Side-chain replacements in a nanobody designed against the toxin RelE

The target is the addiction module toxin RelE from Candidatus Woesearchaeota: MVYFTDIQPTEHYLKEHEKDVTWDKVVEIIFTTKDPRKKGNRFEIEKHGYYVLFEIKNKVLYVINAKKL

The starting binder is a nanobody of 123 residues: QVQLVESGGGLVQAGGSLRLSCAASGAIDSIGLMTWFRQAPGKEREFVAAVFVEDGYTTYLPSVKGRFTISRDNAKNTVYLQMSSLKPEDTAVYYCGGVEKDEDELNLDPDYWGQGTQVTVSS

Modelled complex:
């Protein structure tokens, strides 16, 4: 099982994407998803018309991108 | 199968505290993550907190971080949500969720749900 102890927005998400997909929605999407697609050291979710891209580093989940499809 | 039963909800004044409990029974060794969600009338279900069973790592919805604490008593197979500094916007039905272990994939969506316990925070 993959573990993390915190979830944080990146500066890129805050600057470019928070206006399109709120942080509360991003967190909800992450915690209601099974088997996100792995892409190198990153994970992708497409769910209910949303896209979320994140990575886990040093047990912190960093949200890089989120958009409404 | 796993059964989850929430308790501890009620009516509380703003600024007050409650502790929710989630008692797990059945095939509980298959559970790797315990979660709390909440749902207010007319709104979608919202993640609140999670605890990883093996390592005890926790995470929180940003708006409740610092006010809510998730914890687990391994001997009783019970997960708690200690809620403090409660606000009217915390009013919701609170659900306990359980996620089965998956050694190969990141699976965070609960496989098991309790029936929920109502929390009402008055002004």
């Amino acid at each position: 099982m993959v573990y993390f102890t915190d979830i944080q927005p990146t500066e890129h998400y805050l600057k470019e994407h928070e206006k399109d997909v709120t942080w509360d929605k991003v967190v909800e999407i992450i915690f209601t998803t099974k088997d996100p697609r792995k892409k190198g050291n990153r994970f992708e979710i497409e769910k209910h018309g949303y896209y979320v891209l994140f990575e886990i580093k040093n047990k912190v989940l960093y949200v890089i991108n989120a958009k409404k499809l | 199968q796993v059964q989850l039963v929430e308790s501890g909800g009620g009516l509380v004044q703003a600024g007050g505290s409650l502790r929710l409990s989630c008692a797990a029974s059945g095939a509980i060794d298959s559970i790797g993550l315990m979660t709390w969600f909440r749902q207010a009338p007319g709104k979608e279900r919202e993640f609140v907190a999670a605890v990883f069973v093996e390592d005890g790592y926790t995470t929180y919805l940003p708006s409740v971080k610092g006010r809510f604490t998730i914890s687990r008593d391994n001997a009783k197979n019970t997960v708690y949500l200690q809620m403090s500094s409660l606000k009217p916007e915390d009013t919701a039905v609170y659900y306990c969720g359980g996620v089965e272990k998956d050694e190969d994939e990141l699976n965070l969506d609960p496989d098991y749900w309790g029936q929920g316990t109502q929390v009402t925070v008055s002004s």

The site on RelE takes in the N-terminal stretch from Met1 to Ile7, a helical surface (Trp23, Val27, Glu28, Phe31 and Thr32), the loop from Thr33 to Pro36, and the strand residues Lys38, Phe43, Phe54 and Ile56. Numbering is sequential along each chain and follows no antibody scheme.

Structures and outcomes alike are computed rather than measured, each change in binding reflecting how a structure prediction model rates the variant's interface. Every step modifies the best nanobody so far, called the parent, and is compared with it. The first parent is the starting design, which the model cannot place reliably on RelE.

1. Glutamate in place of Lys101, in the binder's CDR3, leaves the ranking about the same. The replacement reverses a charge, but neither design has a dependable position on the target, so neither side chain can be assigned a partner. The parent keeps its lysine.

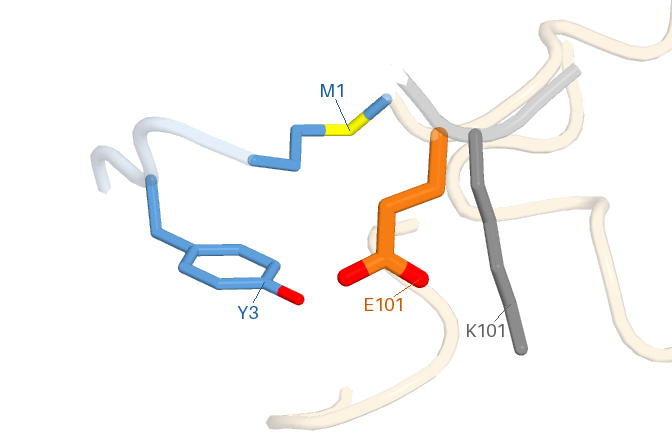
Glutamate (orange) in place of the binder's Lys101 (gray), with target residues Met1 and Tyr3 (blue). Only one of the repeated predictions is pictured each time, with dashes for its possible hydrogen bonds; the text follows the consensus of the predictions, so the two can differ.

2. With methionine in place of Tyr57, in CDR2, the nanobody is predicted to bind about as well as the parent. An aromatic ring and its hydroxyl give way to a flexible nonpolar chain, and the binding geometry stays uncertain. The replacement is not retained.

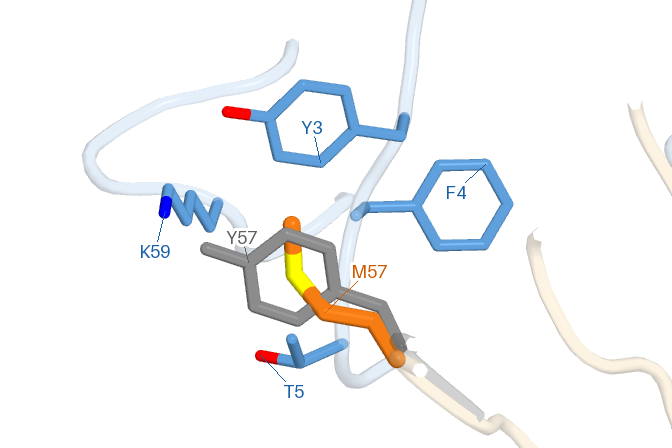
Methionine in place of Tyr57, with the target's Tyr3, Phe4, Thr5 and Lys59.

3. Arginine in place of Leu106 and glutamate in place of Asp109, both in CDR3, together rank lower. The first puts a charge on a hydrophobic position, while the second only lengthens an acidic side chain. Arginine is the more drastic change, but this step neither separates the two nor yields trustworthy contacts. Both are dropped.

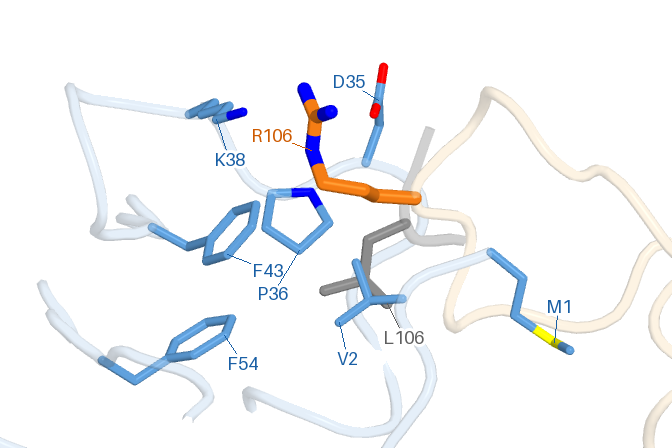
Arginine in place of Leu106, with target residues including Val2, Asp35, Pro36, Phe43 and Phe54.

4. Methionine in place of Leu106 is expected to hurt binding. It preserves hydrophobic character and roughly the same volume, but lacks leucine's branch. Shape may therefore matter at this position, although the complex is too uncertain to show how. Leucine stays.

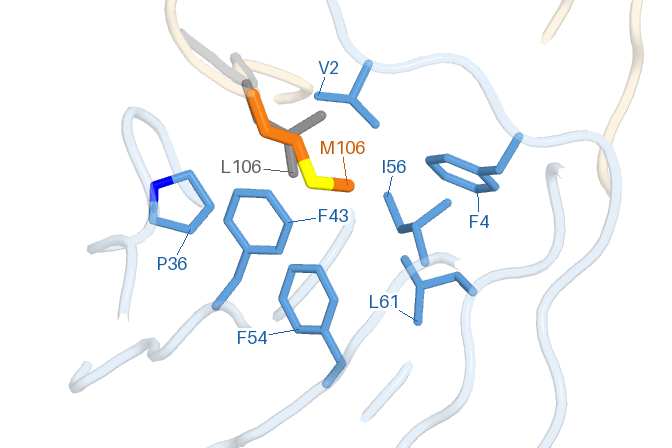
Methionine in place of Leu106, with target residues including Val2, Phe4, Phe43, Phe54 and Ile56.

5. The variant with valine in place of Leu106 is predicted to bind worse and is set aside. Valine is a carbon shorter and branches closer to the backbone. No reliable contacts are available, but this result and the last suggest that being nonpolar is not enough here.

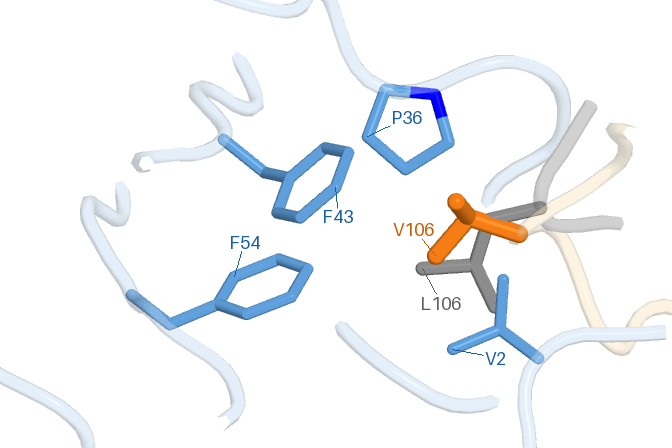
Valine in place of Leu106, with the target's Val2, Pro36, Phe43 and Phe54.

6. Isoleucine in place of Leu108, also in CDR3, ranks lower than the parent. Moving the branch next to the backbone can restrict the shapes a loop adopts, but with the nanobody's placement unresolved, that explanation is conjecture. The parent is unchanged.

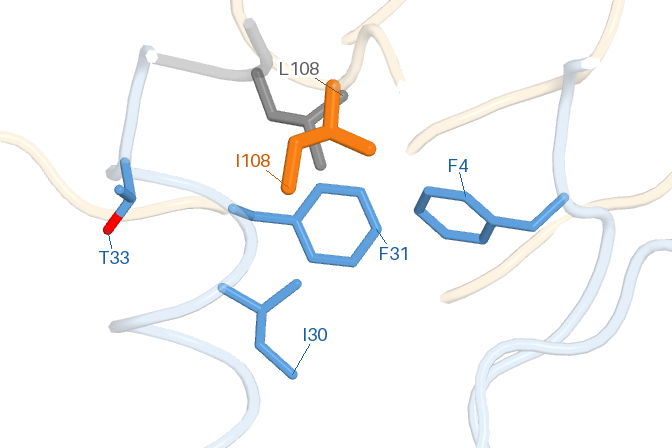
Isoleucine in place of Leu108, with the target's Phe4, Ile30, Phe31 and Thr33.

7. Phenylalanine in place of Tyr57 makes little difference to predicted binding and is not kept. Only the hydroxyl is removed, and the complex remains ill defined. Together with step 2, this suggests that the starting design gains little from either the hydroxyl or the ring.

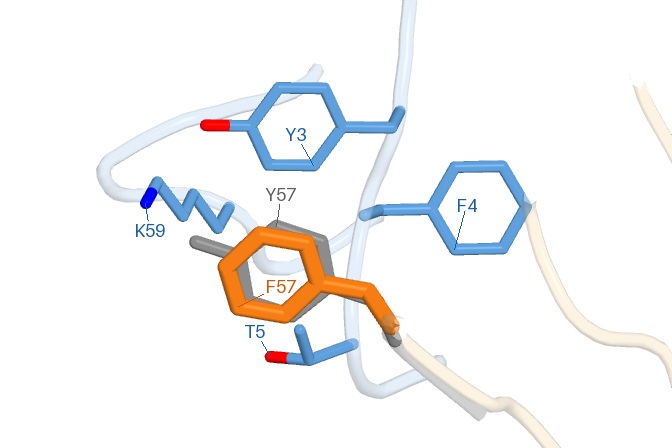
Phenylalanine in place of Tyr57, with the target's Tyr3, Phe4, Thr5 and Lys59.

8. Isoleucine in place of Leu33 in CDR1, combined with aspartate in place of Phe52 in CDR2, is expected to hurt. One replacement swaps isomers, and the other trades an aromatic ring for a small charged group. No credible interface is available to explain the loss, and neither replacement is tested alone. Both are discarded.

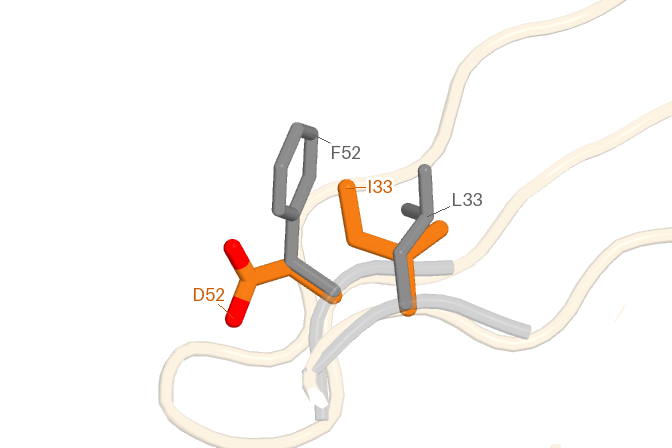
Aspartate in place of Phe52 and isoleucine in place of Leu33, with the parent superimposed on the variant's pose and no target residue near enough to draw.

9. With leucine in place of Asp104, in CDR3, the design ranks lower. An acidic stretch of the loop loses a charge and gains a hydrophobic group, but the model settles on no arrangement that would explain the result. Aspartate is retained.

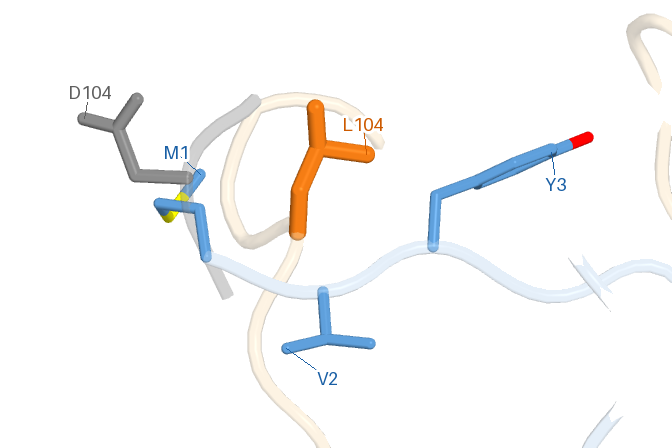
Leucine in place of Asp104, with the parent superimposed on the variant's pose beside the target's Met1, Val2 and Tyr3.

10. Tyrosine in place of Phe52 and tyrosine in place of Leu108 give a design that is predicted to bind far better. The nanobody now takes a well-defined position on RelE. In CDR2, Tyr52 lies against the target's Met1 and Tyr3 and forms a hydrogen bond to the backbone of Val2. In CDR3, Tyr108 rests on the target's Phe4 and Phe31 and forms a hydrogen bond to the Phe4 backbone. Tyrosine plausibly suits this surface because its ring covers nonpolar side chains while its hydroxyl reaches exposed main chain. The gain belongs to the two replacements jointly, and both pass into the new parent.

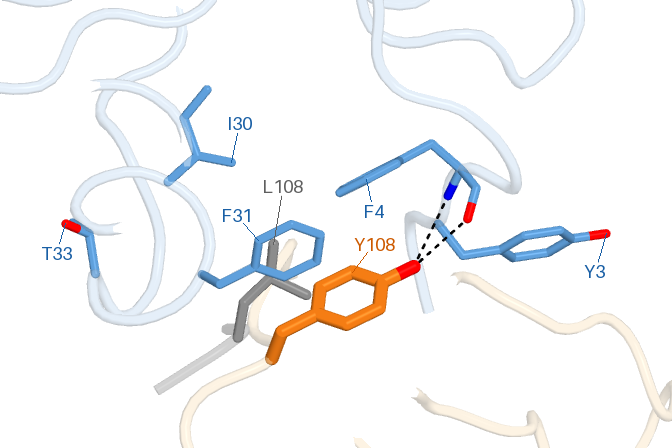
Tyrosine in place of Leu108, with the target's Tyr3, Phe4, Ile30, Phe31 and Thr33.

11. Tyrosine in place of Asp109, in CDR3, ranks higher and is carried forward. The aspartate touches the target's Thr32 and Lys34, holding the latter through a salt bridge and a backbone hydrogen bond. Tyrosine keeps only the contact with Thr32, while elsewhere the backbone of the binder's Asp104 gains a hydrogen bond to the target's Lys38. The local contacts do not explain the improvement, which may come from how the whole loop sits. A modelled salt bridge is evidently not always worth preserving.

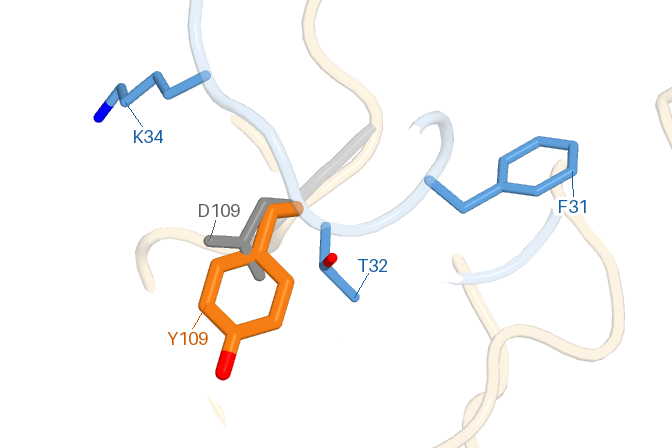
Tyrosine in place of Asp109, with the target's Phe31, Thr32 and Lys34.

12. Aspartate in place of Thr59, in CDR2, is expected to hurt severely. The parent's threonine forms a hydrogen bond to the backbone of the target's Phe4 and nestles against Phe4 and Phe31. With aspartate, the nanobody can no longer be placed with confidence. A likely reason is the cost of stripping water from a carboxylate to set it beside nonpolar rings. Threonine stays.

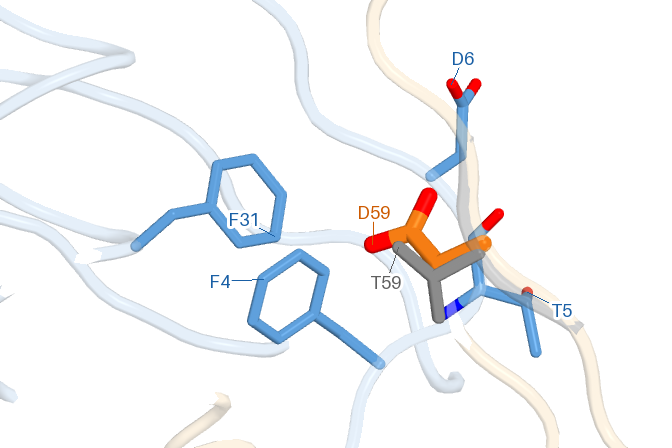
Aspartate in place of Thr59, with the variant superimposed on the parent's pose beside the target's Phe4, Thr5, Asp6 and Phe31.

13. A variant with aspartate in place of Glu105 and threonine in place of Asn107, both in CDR3, ranks far lower. Glu105 pairs backbone to backbone with the target's Val2 and lies against Asp35, despite their like charges. The shorter aspartate loses that pairing and only grazes the target. Thr107 keeps the asparagine's contact with the target's Lys34 and adds a hydrogen bond to the Asp35 backbone, while the bond from the binder's Asp104 to the target's Lys38 disappears. The lost backbone bonds may outweigh the new one, though neither replacement can be blamed alone. The parent stands.

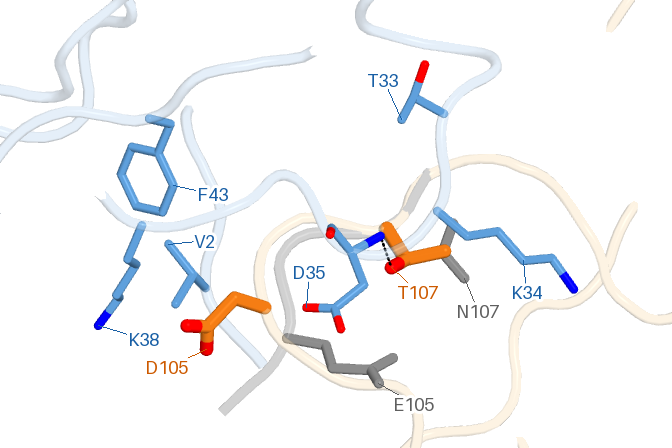
Aspartate in place of Glu105 and threonine in place of Asn107, with target residues including Val2, Lys34, Asp35 and Lys38.

14. Arginine in place of Leu106, this time alone, makes predicted binding far worse. In the present parent, leucine sits in a hydrophobic pocket formed by the target's Val2, Phe4, Pro36, Phe43, Phe54 and Ile56, and its backbone pairs with that of Asp35. The arginine variant has no reliable placement and is dropped. Such a pocket probably offers nothing to satisfy a charge, and a close fit to leucine's shape would also account for the earlier losses with methionine and valine.

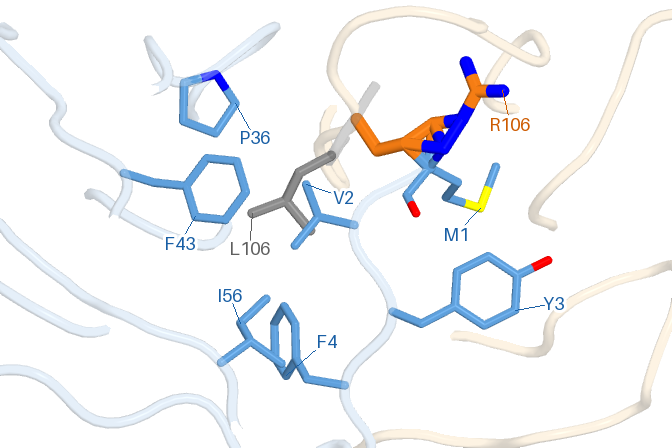
Arginine in place of Leu106, with target residues including Val2, Phe4, Pro36, Phe43 and Ile56.

15. Phenylalanine in place of Gly32 in CDR1, together with phenylalanine in place of Tyr108, ranks far lower. Gly32 scarcely reaches the target's Met1, whereas Phe32 leans on Tyr3. Phe108 still meets the target's Phe4 and Phe31 but lacks the hydroxyl for the backbone hydrogen bond. The nanobody also shifts: its Phe47 gains contact with the target's Val27, and its Tyr52 with Phe4 and Thr5, while its Tyr57 leaves Tyr3 and its Thr59 loses both packing and hydrogen bonding to Phe4. The added bulk, the missing hydroxyl or both could be responsible. Neither replacement is kept.

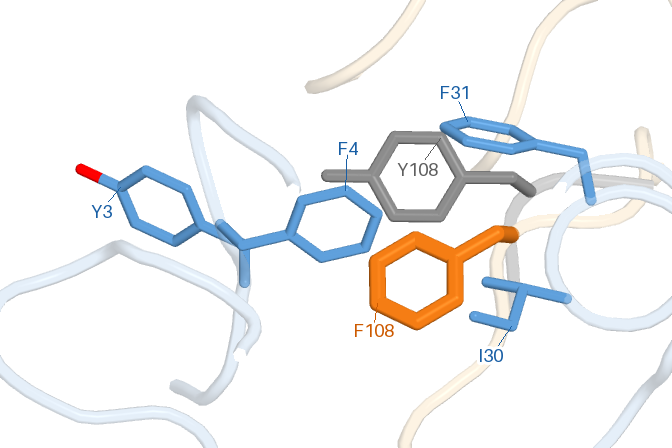
Phenylalanine in place of Tyr108, with the target's Tyr3, Phe4, Ile30 and Phe31.

16. With phenylalanine in place of Thr59 and tryptophan in place of Glu100, in CDR2 and CDR3 respectively, the nanobody is predicted to bind far worse. Phe59 spreads across the target's Phe4 to Ile7 and Phe31 but gives up the hydrogen bond to the Phe4 backbone. Either residue at position 100 only brushes the target's Met1. The binder's Phe37, Phe47 and Ala50 gain contacts with the target's helix, yet its Pro62 leaves Ile7, its Lys65 loses a salt bridge to Asp6, and its Glu103 loses backbone pairing with Met1. Extra packing seems a poor exchange for this hold on the target's N-terminal stretch, although the replacements are not separated. Both are discarded.

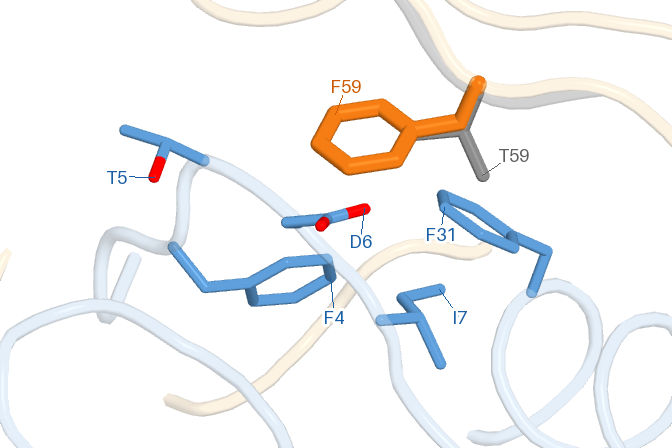
Phenylalanine in place of Thr59, with the parent superimposed on the variant's pose beside the target's Phe4, Thr5, Asp6, Ile7 and Phe31.

17. Serine in place of Tyr57 is expected to help and is adopted. Tyrosine touches the target's Tyr3 and Thr5, serine touches only Tyr3, and the hydrogen bond from the binder's Asp104 to the target's Lys38 is lost. These contacts do not account for the gain. A small residue may fit more easily here, which would agree with the bulkier methionine and phenylalanine making little difference, though those are tested in an earlier parent.

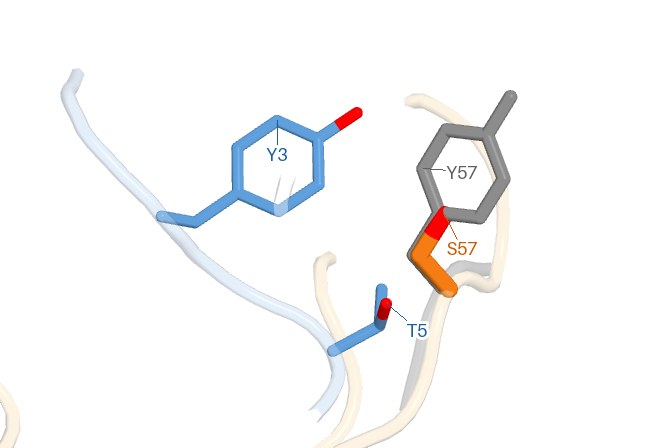
Serine in place of Tyr57, with the target's Tyr3 and Thr5.

The design from step 17 is the best overall and ranks far higher than the start, from which it differs by Tyr52, Ser57, Tyr108 and Tyr109. Its sequence is: QVQLVESGGGLVQAGGSLRLSCAASGAIDSIGLMTWFRQAPGKEREFVAAVYVEDGSTTYLPSVKGRFTISRDNAKNTVYLQMSSLKPEDTAVYYCGGVEKDEDELNYYPDYWGQGTQVTVSS

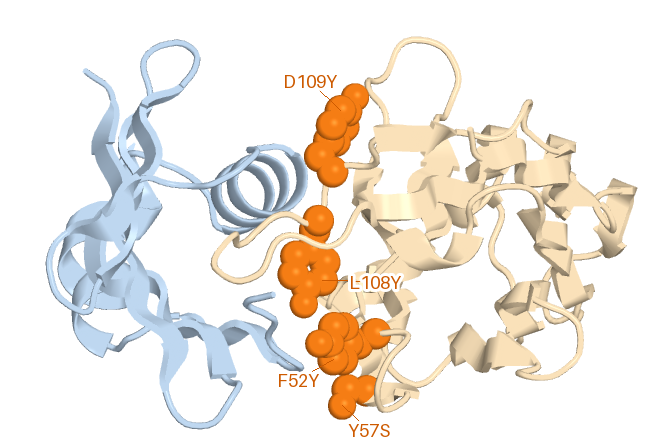
The final complex, with RelE in pale blue, the nanobody in pale orange and the side chains that differ from the start as orange spheres.

The predictions favor a binder that forms hydrogen bonds along RelE's N-terminal backbone while covering the nonpolar residues nearby. In CDR3, the main chain of Asp102, Glu103 and Glu105 pairs with the target's Met1 and Val2, and leucine is preferred to every alternative tried at position 106, in the hydrophobic pocket. The binder's Thr59 and Tyr108 each bring a hydroxyl to the target's Phe4 backbone and nonpolar surface to Phe4 and Phe31. Tyr52, whose gain is shared with Tyr108, covers the target's Met1 and Tyr3. Around this core, the model favors a small serine at binder position 57 and tyrosine at 109, while the binder's Lys65 and Asp111 form salt bridges with the target's Asp6 and Lys34.

The predictions argue against arginine or a differently shaped hydrophobic residue at binder position 106, and against aspartate at 59. On the less direct evidence of paired replacements, they also discourage a bulky ring at 32 or 59, a shorter acid at 105 and removal of the hydroxyl at 108. Above all, they disfavor gaining contact area at the expense of hydrogen bonds to the target's N-terminal backbone.